Swapping residues in a nanobody designed against a DUF3224 protein

The starting design is a 125-residue nanobody modelled against a DUF3224 domain-containing protein from Candidatus Nitrosocosmicus arcticus. It sits with its CDR2 and CDR3 loops across a largely nonpolar patch of the target's strands and against the loops beside them. All structures and outcomes here are computational predictions, untested by experiment.

Target sequence: MVLGDLAFEETGKFAGIRALPDGKVEATYQGTGKLFGTDYSSIYTGVATPHGGTLIAEFHGICTTKDGGSIGVWAHGRGRPTGSGLKASWRGGVIWQASSPKFARLNSVPGVWEFDVDEGGNFHLKVWEWK

Starting nanobody sequence: DVQLVESGGGSVQAGGSLRLSCAASGKTPSDYVMGWFRQAPGKEREGVAAGAFRFGVAYYADSVKGRFTVSLDNAENTVYLQMNSLKPEDTALYYCAAGENVWFPWITPENYDYWGQGTQVTVSS

Here is the predicted structure of the unmutated complex.
């Protein structure tokens, strides 16, 4: 067991989806949350690729903390539809690039996340450090 | 848990227009990806257009872009396919279909759970 602290907890909403060639779906989404108690906002772009009865996800994003720092986000995972519309459950890993010393700890470890979306595109994200 | 009935097919000369209707009963079309497919004699069923109207999004096959439009009338629980500038190549049996989840390909028939019986469109030269 090597999971560390809960680093990010975030809620937000999908802003849009696009169907792409080869059965892929691109999505954009935005959120707000707390990173170790500091408020932040985020923007993401991701692509889901079907693979059998499940999905492969990749996404990239930027978190901007209230104190003006930025954190680059690169993530991959797996998803499974759990109902109609956008409803799905996603799990995966992430790496970061934090710009400020306050969050530099993120630059030395990866994270793991849980991302759950309802039918209408409202989501809840939790991210733990993997130490 | 949705039933789909297509109508509005018929014969038209090339360059003409038709509007197909897909009346839904049971659940509302806005809860689904609503797709239009067509099948010409001797050919495989192909995706023409699809919409996830709850999210304001539509997809069109290259062969129909700019000519066909999907729309939804929530009050009538009816999805429309407006077909303009019709060509003989558009001649086919047209099907309405509904799929549960937006994450799988919208033009792949296997991802759709509910199907109508089809309505014939014939475009003469």
């Amino acid at each position: 067991m090597v999971l560390g602290d809960l680093a990010f907890e975030e809620t937000g909403k999908f802003a849009g989806i696009r169907a792409l060639p080869d059965g892929k779906v691109e999505a954009t989404y935005q959120g707000t949350g707390k990173l170790f108690g500091t408020d932040y906002s985020s923007i993401y772009t991701g692509v889901a690729t079907p693979h059998g009865g499940t999905l492969i996800a990749e996404f990239h994003g930027i978190c901007t903390t209230k104190d003006g720092g930025s954190i680059g986000v690169w993530a991959h995972g797996r998803g499974r539809p759990t109902g109609s519309g956008l409803k799905a459950s996603w799990r995966g890993g992430v790496i970061w690039q934090a710009s400020s010393p306050k969050f530099a700890r993120l630059n030395s470890v990866p994270g793991v996340w849980e991302f759950d979306v309802d039918e209408g595109g409202n989501f809840h994200l939790k991210v733990w450090e993997w130490k | 848990d949705v039933q789909l009935v297509e109508s509005g097919g018929g014969s038209v000369q090339a360059g003409g227009s038709l509007r197909l209707s897909c009346a839904a009963s049971g659940k509302t079309p806005s809860d689904y990806v609503m797709g239009w497919f067509r099948q010409a004699p001797g050919k495989e069923r192909e995706g023409v257009a699809a919409g996830a109207f709850r999210f304001g999004v539509a997809y069109y096959a290259d062969s129909v872009k700019g000519r066909f439009t999907v729309s939804l009338d929530n009050a009538e629980n009816t999805v429309y396919l407006q077909m303009n500038s019709l060509k003989p190549e558009d001649t086919a049996l047209y099907y309405c279909a509904a799929g549960e989840n937006v994450w799988f390909p919208w033009i792949t028939p296997e991802n759709y759970d509910y199907w109508g019986q089809g309505t014939q469109v014939t475009v003469s030269s």

Numbering runs sequentially along each chain and follows no antibody scheme. In CDR3, the binder's W103 lies among target F14, V25, A48, L55, L86, A88 and W90, and hydrogen bonds to the backbone of L86. Binder E100 and V102 make backbone hydrogen bonds with target G85, while binder N101, F104, P105 and W106 rest on the surrounding surface. In CDR2, binder F55 and V57 meet target I17, binder Y59 meets target A19, and binder R54 forms a salt bridge with target E119. Every swap is made in the binder, and each candidate is compared with the reference, meaning the best design so far.

Consider D31W with N101Q. Relative to the starting design, predicted affinity is greatly lowered. In the reference, D31 in CDR1 only grazes target S84 and G85, and N101 rests on target P81. The candidate cannot be placed reliably, so there are no new contacts to read. Both swaps enlarge a side chain near the same target loop, which makes crowding a possibility, but neither can be blamed individually.

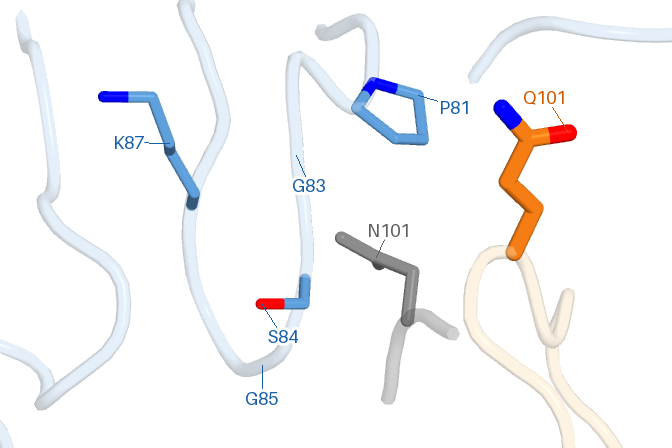
N101Q is overlaid on the reference pose near target P81, S84 and G85, with the old side chain gray, the new one orange and target residues blue. Throughout, dashed lines are the polar contacts of just the one model drawn; the text counts only contacts that most of the models share.

After E100K with N101T, the interface is predicted to be far more stable. K100 keeps the backbone hydrogen bond to target G85 and adds contact with target S84. T101 still rests on target P81 and gains a hydrogen bond to the G85 backbone. A closer fit to this loop may explain the gain, as may replacing a negative charge with a positive one, though the credit cannot be divided between the swaps. Both are carried forward in the new reference.

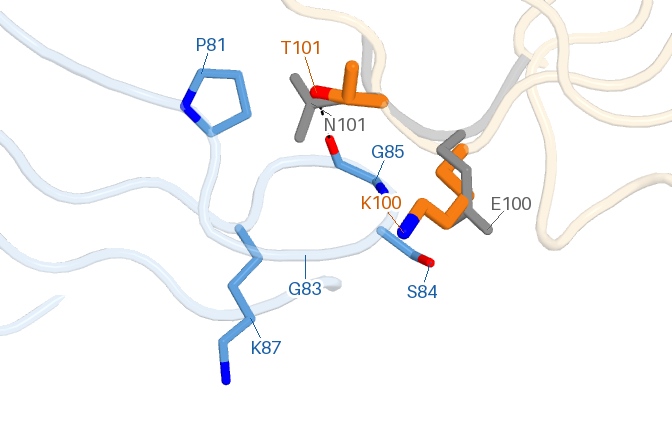
E100K and N101T are shown beside target P81, G83, S84, G85 and K87.

Predicted binding with F104L improves. The phenylalanine lies against target P50, G53, L55 and P81, whereas leucine keeps only G53 and P81. Binder T101 also loses its hydrogen bond to target G85, and binder W103 loses a contact it had picked up with target P81. A smaller nonpolar side chain may settle more easily here, but the contacts themselves do not explain the gain. F104L joins E100K and N101T in the reference.

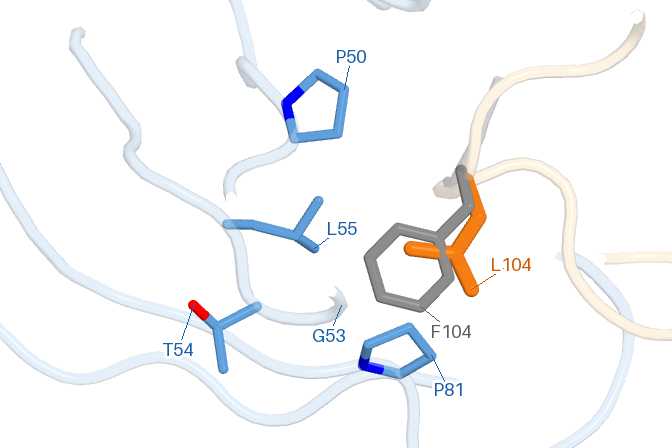
F104L is shown among target P50, G53, T54, L55 and P81.

Consider A58T with W106L. Predicted affinity is lowered, so the reference stands. Position 58 makes no lasting contact with the target as either residue. W106 leans on target A19, which the smaller leucine scarcely reaches. Binder V102 also loses target I17, although binder T101 regains its bond to target G85. Losing the broad indole ring over the strand is the likelier cause, but an indirect effect of A58T remains possible.

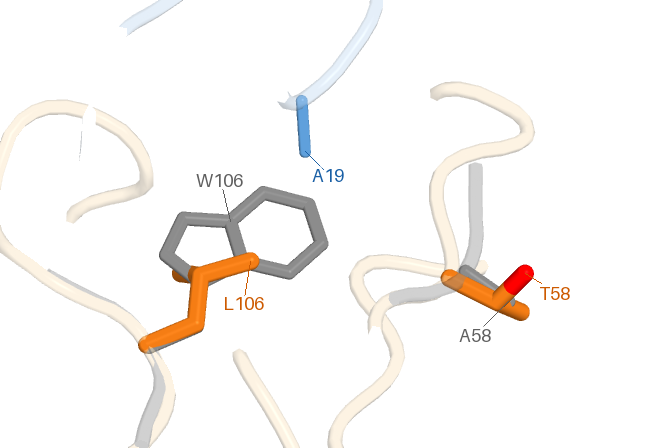
W106L and A58T are shown with target A19.

The interface after W103N with P105L is expected to be much less stable, and no trustworthy pose emerges. In the reference, W103 fills the nonpolar pocket that includes target F14, V25 and W90, while P105 sits against target G23 and P50. A small, polar asparagine would probably leave that pocket unfilled, and removing proline may loosen the binder's loop. Either could account for the result.

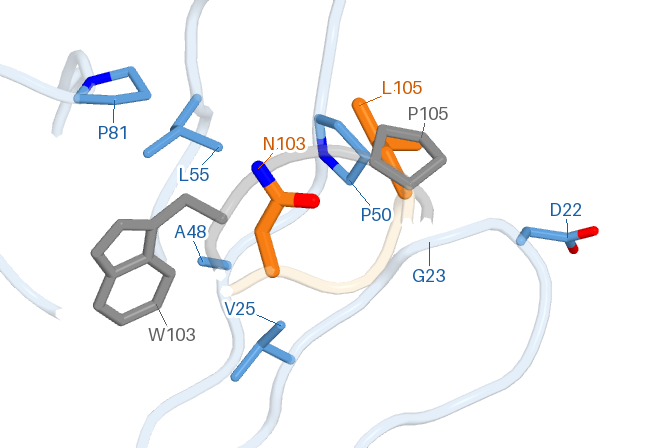
W103N and P105L are overlaid on the reference pose near target G23, V25, A48, P50 and L55.

Predicted binding with G56D holds at about the same level. Neither glycine nor aspartate has a steady contact with the target, so the added charge presumably stays clear of the interface, even though both neighbors in the binder chain take part in it. The swap is not carried forward.

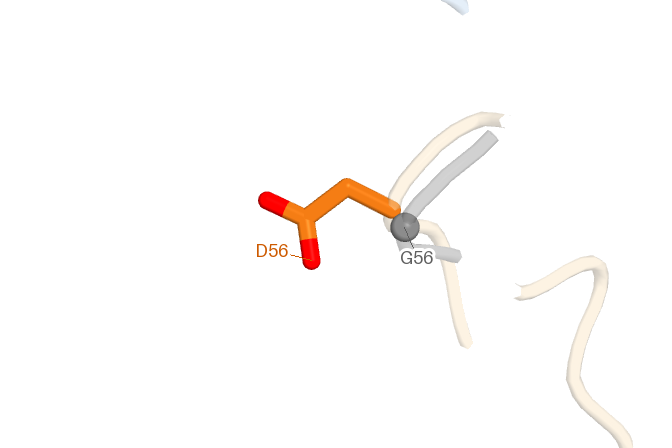
G56D is shown with no target residue close enough to be drawn.

Consider F55I with P105H. Relative to the reference, computed affinity is sharply lowered. F55 spans target I17, G85, L86 and G120, but isoleucine reaches only L86. H105 keeps proline's contacts with target G23 and P50 and adds a hydrogen bond to the backbone of target D22. Elsewhere, binder T101 recovers its bond to target G85, while binder Y59 and V102 lose target P21 and I17, respectively. The added hydrogen bonds apparently cannot make up for the lost nonpolar packing, though either swap may contribute.

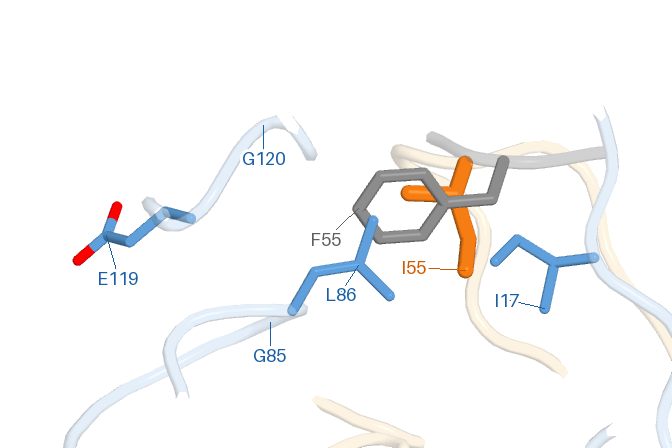
F55I is shown with target I17, G85, L86, E119 and G120.

After V102P with P105E, the modelled interface is far less stable, and the binder's placement is too uncertain to interpret. V102 normally touches target I17, G85 and L86 and makes a backbone hydrogen bond with G85. Proline has no backbone NH and restricts the chain's shape, so it could disturb that pairing. P105E meanwhile brings a charge to the uncharged surface of target G23 and P50. These possible causes cannot be separated.

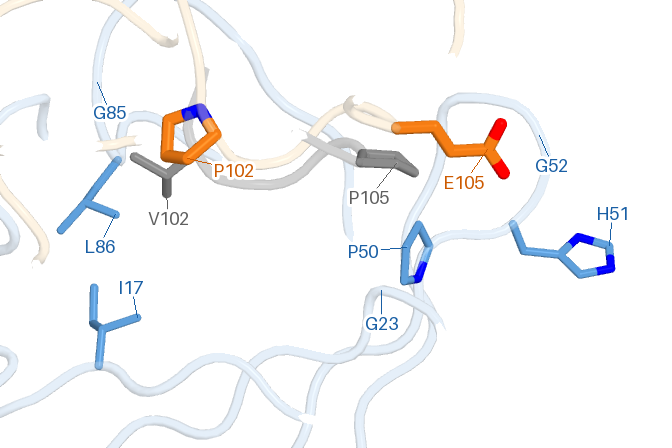
V102P and P105E are shown near target I17, G23, P50, G85 and L86.

Predicted binding with Y59W and P105H worsens. In the reference, Y59 covers target A19 and P21, but tryptophan keeps only A19, and binder W106 loses its own contact there. H105 again bonds to the backbone of target D22, and now lies against D22 and G23 while leaving P50. The larger rings may fit this surface less closely, although neither swap is tested alone.

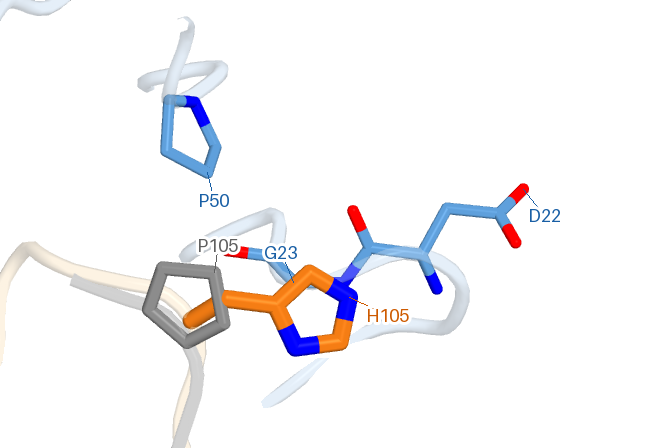
P105H is shown beside target D22, G23 and P50.

Consider G56D with T101S. Predicted affinity is neither clearly raised nor lowered, and the reference is kept. D56 again stays off the target. Serine lacks threonine's methyl group and only brushes target P81, G83 and G85, where threonine rests against P81. Binder V102 loses target I17, and binder L104 loses target G53. Since G56D alone is also about neutral, serine seems tolerated, a reminder that a lost contact does not always carry a cost.

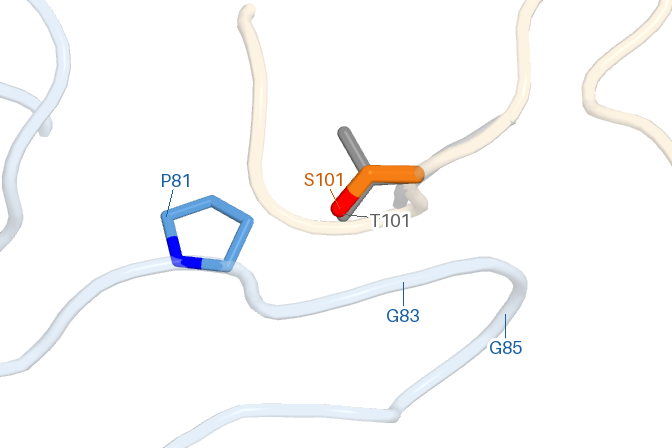
T101S is shown beside target P81, G83 and G85.

The interface after F55K with L104Q is predicted to be much less stable. The candidate finds no dependable position on the target. F55K puts a charge where a ring lies against target I17 and L86, and L104Q puts a polar amide where leucine meets target G53 and P81. Burying such groups means stripping away their water, which is a plausible penalty at either site.

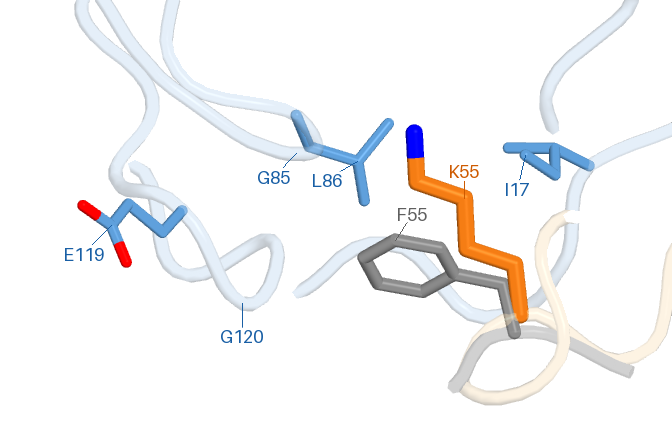
F55K is overlaid on the reference pose near target I17, G85, L86, E119 and G120.

Computed binding with F55N worsens. Asparagine keeps target I17 but gives up G85, L86 and G120. Binder Y59 also loses target P21, and the return of the bond from binder T101 to target G85 does not compensate. This swap isolates position 55. It suggests that the broad, flat phenylalanine ring suits a surface partly made of glycines, whose lack of side chains lets a ring approach the backbone.

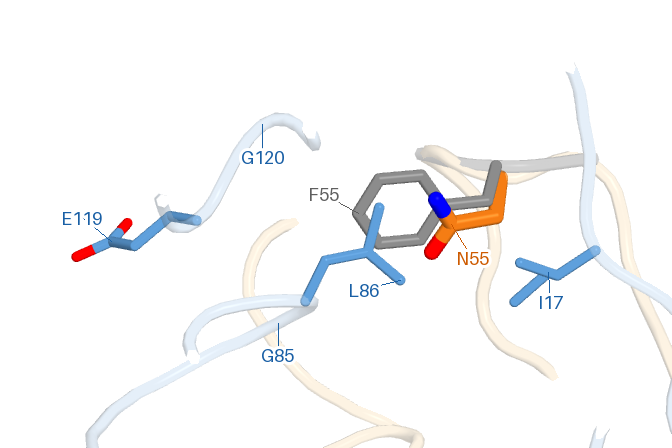
F55N is shown with target I17, G85, L86, E119 and G120.

Consider V57I. Relative to the reference, expected affinity is lowered. Both side chains touch target I17, and the differences appear nearby, where binder Y59, V102 and W106 lose target P21, I17 and A19, respectively. The extra methylene group may nudge these neighbors off the surface. Even a conservative swap can matter where CDR2 and CDR3 share a patch of the target.

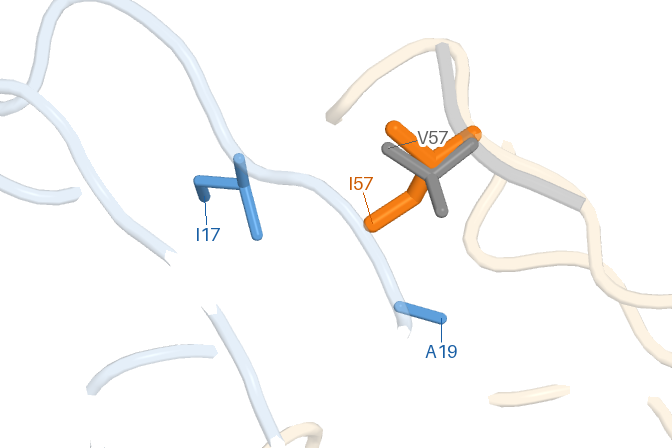
V57I is shown beside target I17 and A19.

After T101D, the interface is computed to be far less stable. Aspartate still rests on target P81, and the only contact lost is between binder Y59 and target P21, which hardly explains so large a drop. Because neutral serine is tolerated here, a reasonable inference is that negative charge is unwelcome so close to the target's proline and the backbone carbonyls of the adjoining loop.

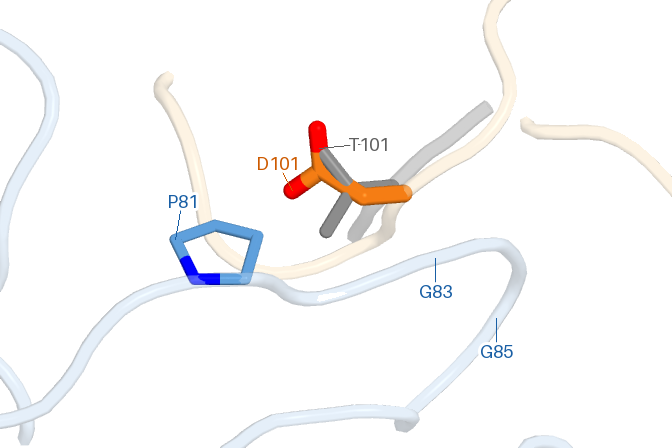
T101D is shown beside target P81, G83 and G85.

Predicted binding with F55K and L104G worsens greatly, and no reliable complex forms in the model. Lysine again replaces the ring against target I17 and L86, while glycine removes the side chain that meets target G53 and P81 and may make CDR3 more flexible. F55K is a suspect, since both candidates carrying it fare badly, but both also alter binder position 104.

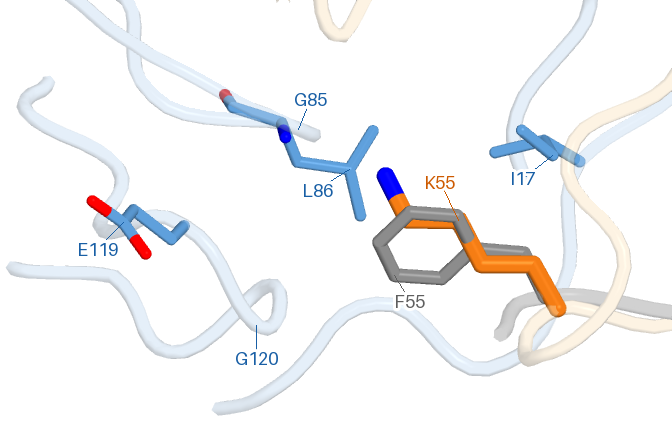
F55K is laid onto the reference pose beside target I17, G85, L86, E119 and G120.

Consider Y59I. Modelled affinity is lowered. Tyrosine lies across target A19 and P21, whereas the shorter, branched isoleucine only skims A19. Binder F55 also loses target G85 and G120, and binder W106 loses target A19. Nonpolar character alone seems insufficient here, and tyrosine's shape may help seat its neighbors.

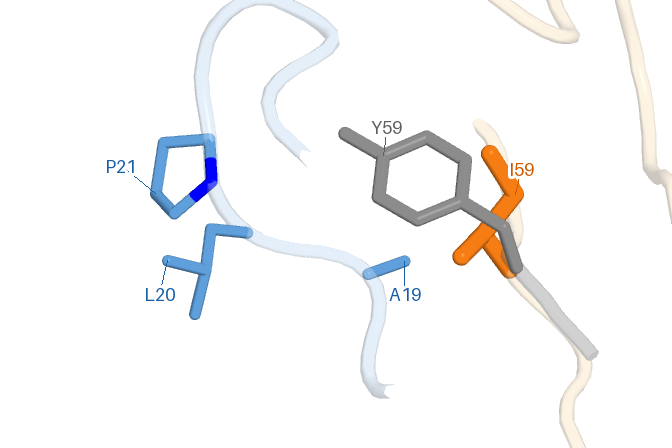
Y59I is shown with target A19, L20 and P21.

The interface after Y59K is expected to be much less stable. Lysine reaches target A19 but not P21, and binder W106 again comes away from A19. These modest changes do not account for the size of the loss, so a charge over this nonpolar strand may add to the cost. Tryptophan, isoleucine and lysine all miss target P21, which suggests a fit particular to tyrosine among the residues tried.

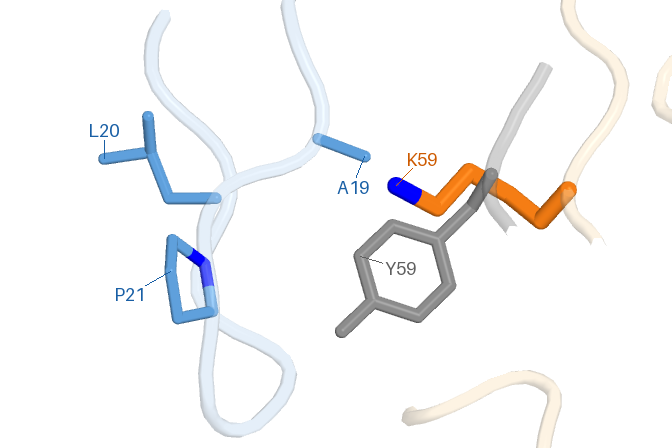
Y59K is shown with target A19, L20 and P21.

The best design overall carries E100K, N101T and F104L. It is predicted to bind far better than the starting design, with moderate confidence in its modelled interface.

Final nanobody sequence: DVQLVESGGGSVQAGGSLRLSCAASGKTPSDYVMGWFRQAPGKEREGVAAGAFRFGVAYYADSVKGRFTVSLDNAENTVYLQMNSLKPEDTALYYCAAGKTVWLPWITPENYDYWGQGTQVTVSS

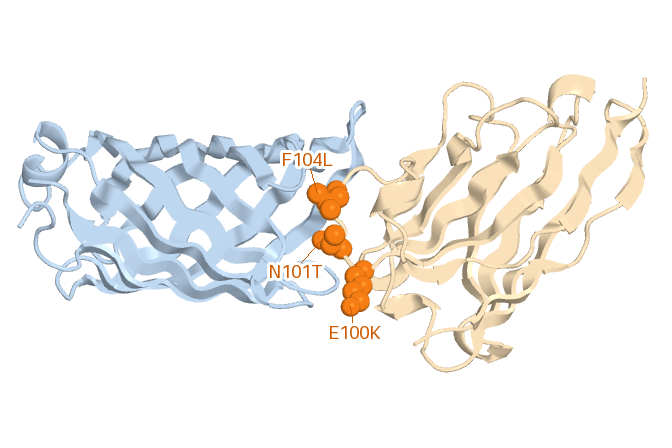
The whole final complex is shown with the target pale blue, the binder pale orange and the side chains from E100K, N101T and F104L as orange spheres.

The predictions favor a binder that covers this target's nonpolar strands closely and pairs with the backbone at target G85. In CDR3, that means W103 in the pocket, V102 against target I17 and L86, and P105 and W106 on the adjoining surface, although these positions are only tested in paired swaps. Leucine is preferred to phenylalanine at binder position 104. K100 with T101 is favored as a pair, and position 101 appears to want a small, neutral side chain, with serine tolerated and aspartate strongly disfavored.

In CDR2, the predictions favor phenylalanine at 55, valine over the larger isoleucine at 57, and tyrosine at 59, while position 56 accepts aspartate without evident benefit. They argue against replacing the rings at 55 and 59 with smaller or charged side chains, and against giving up close nonpolar packing in exchange for an extra hydrogen bond.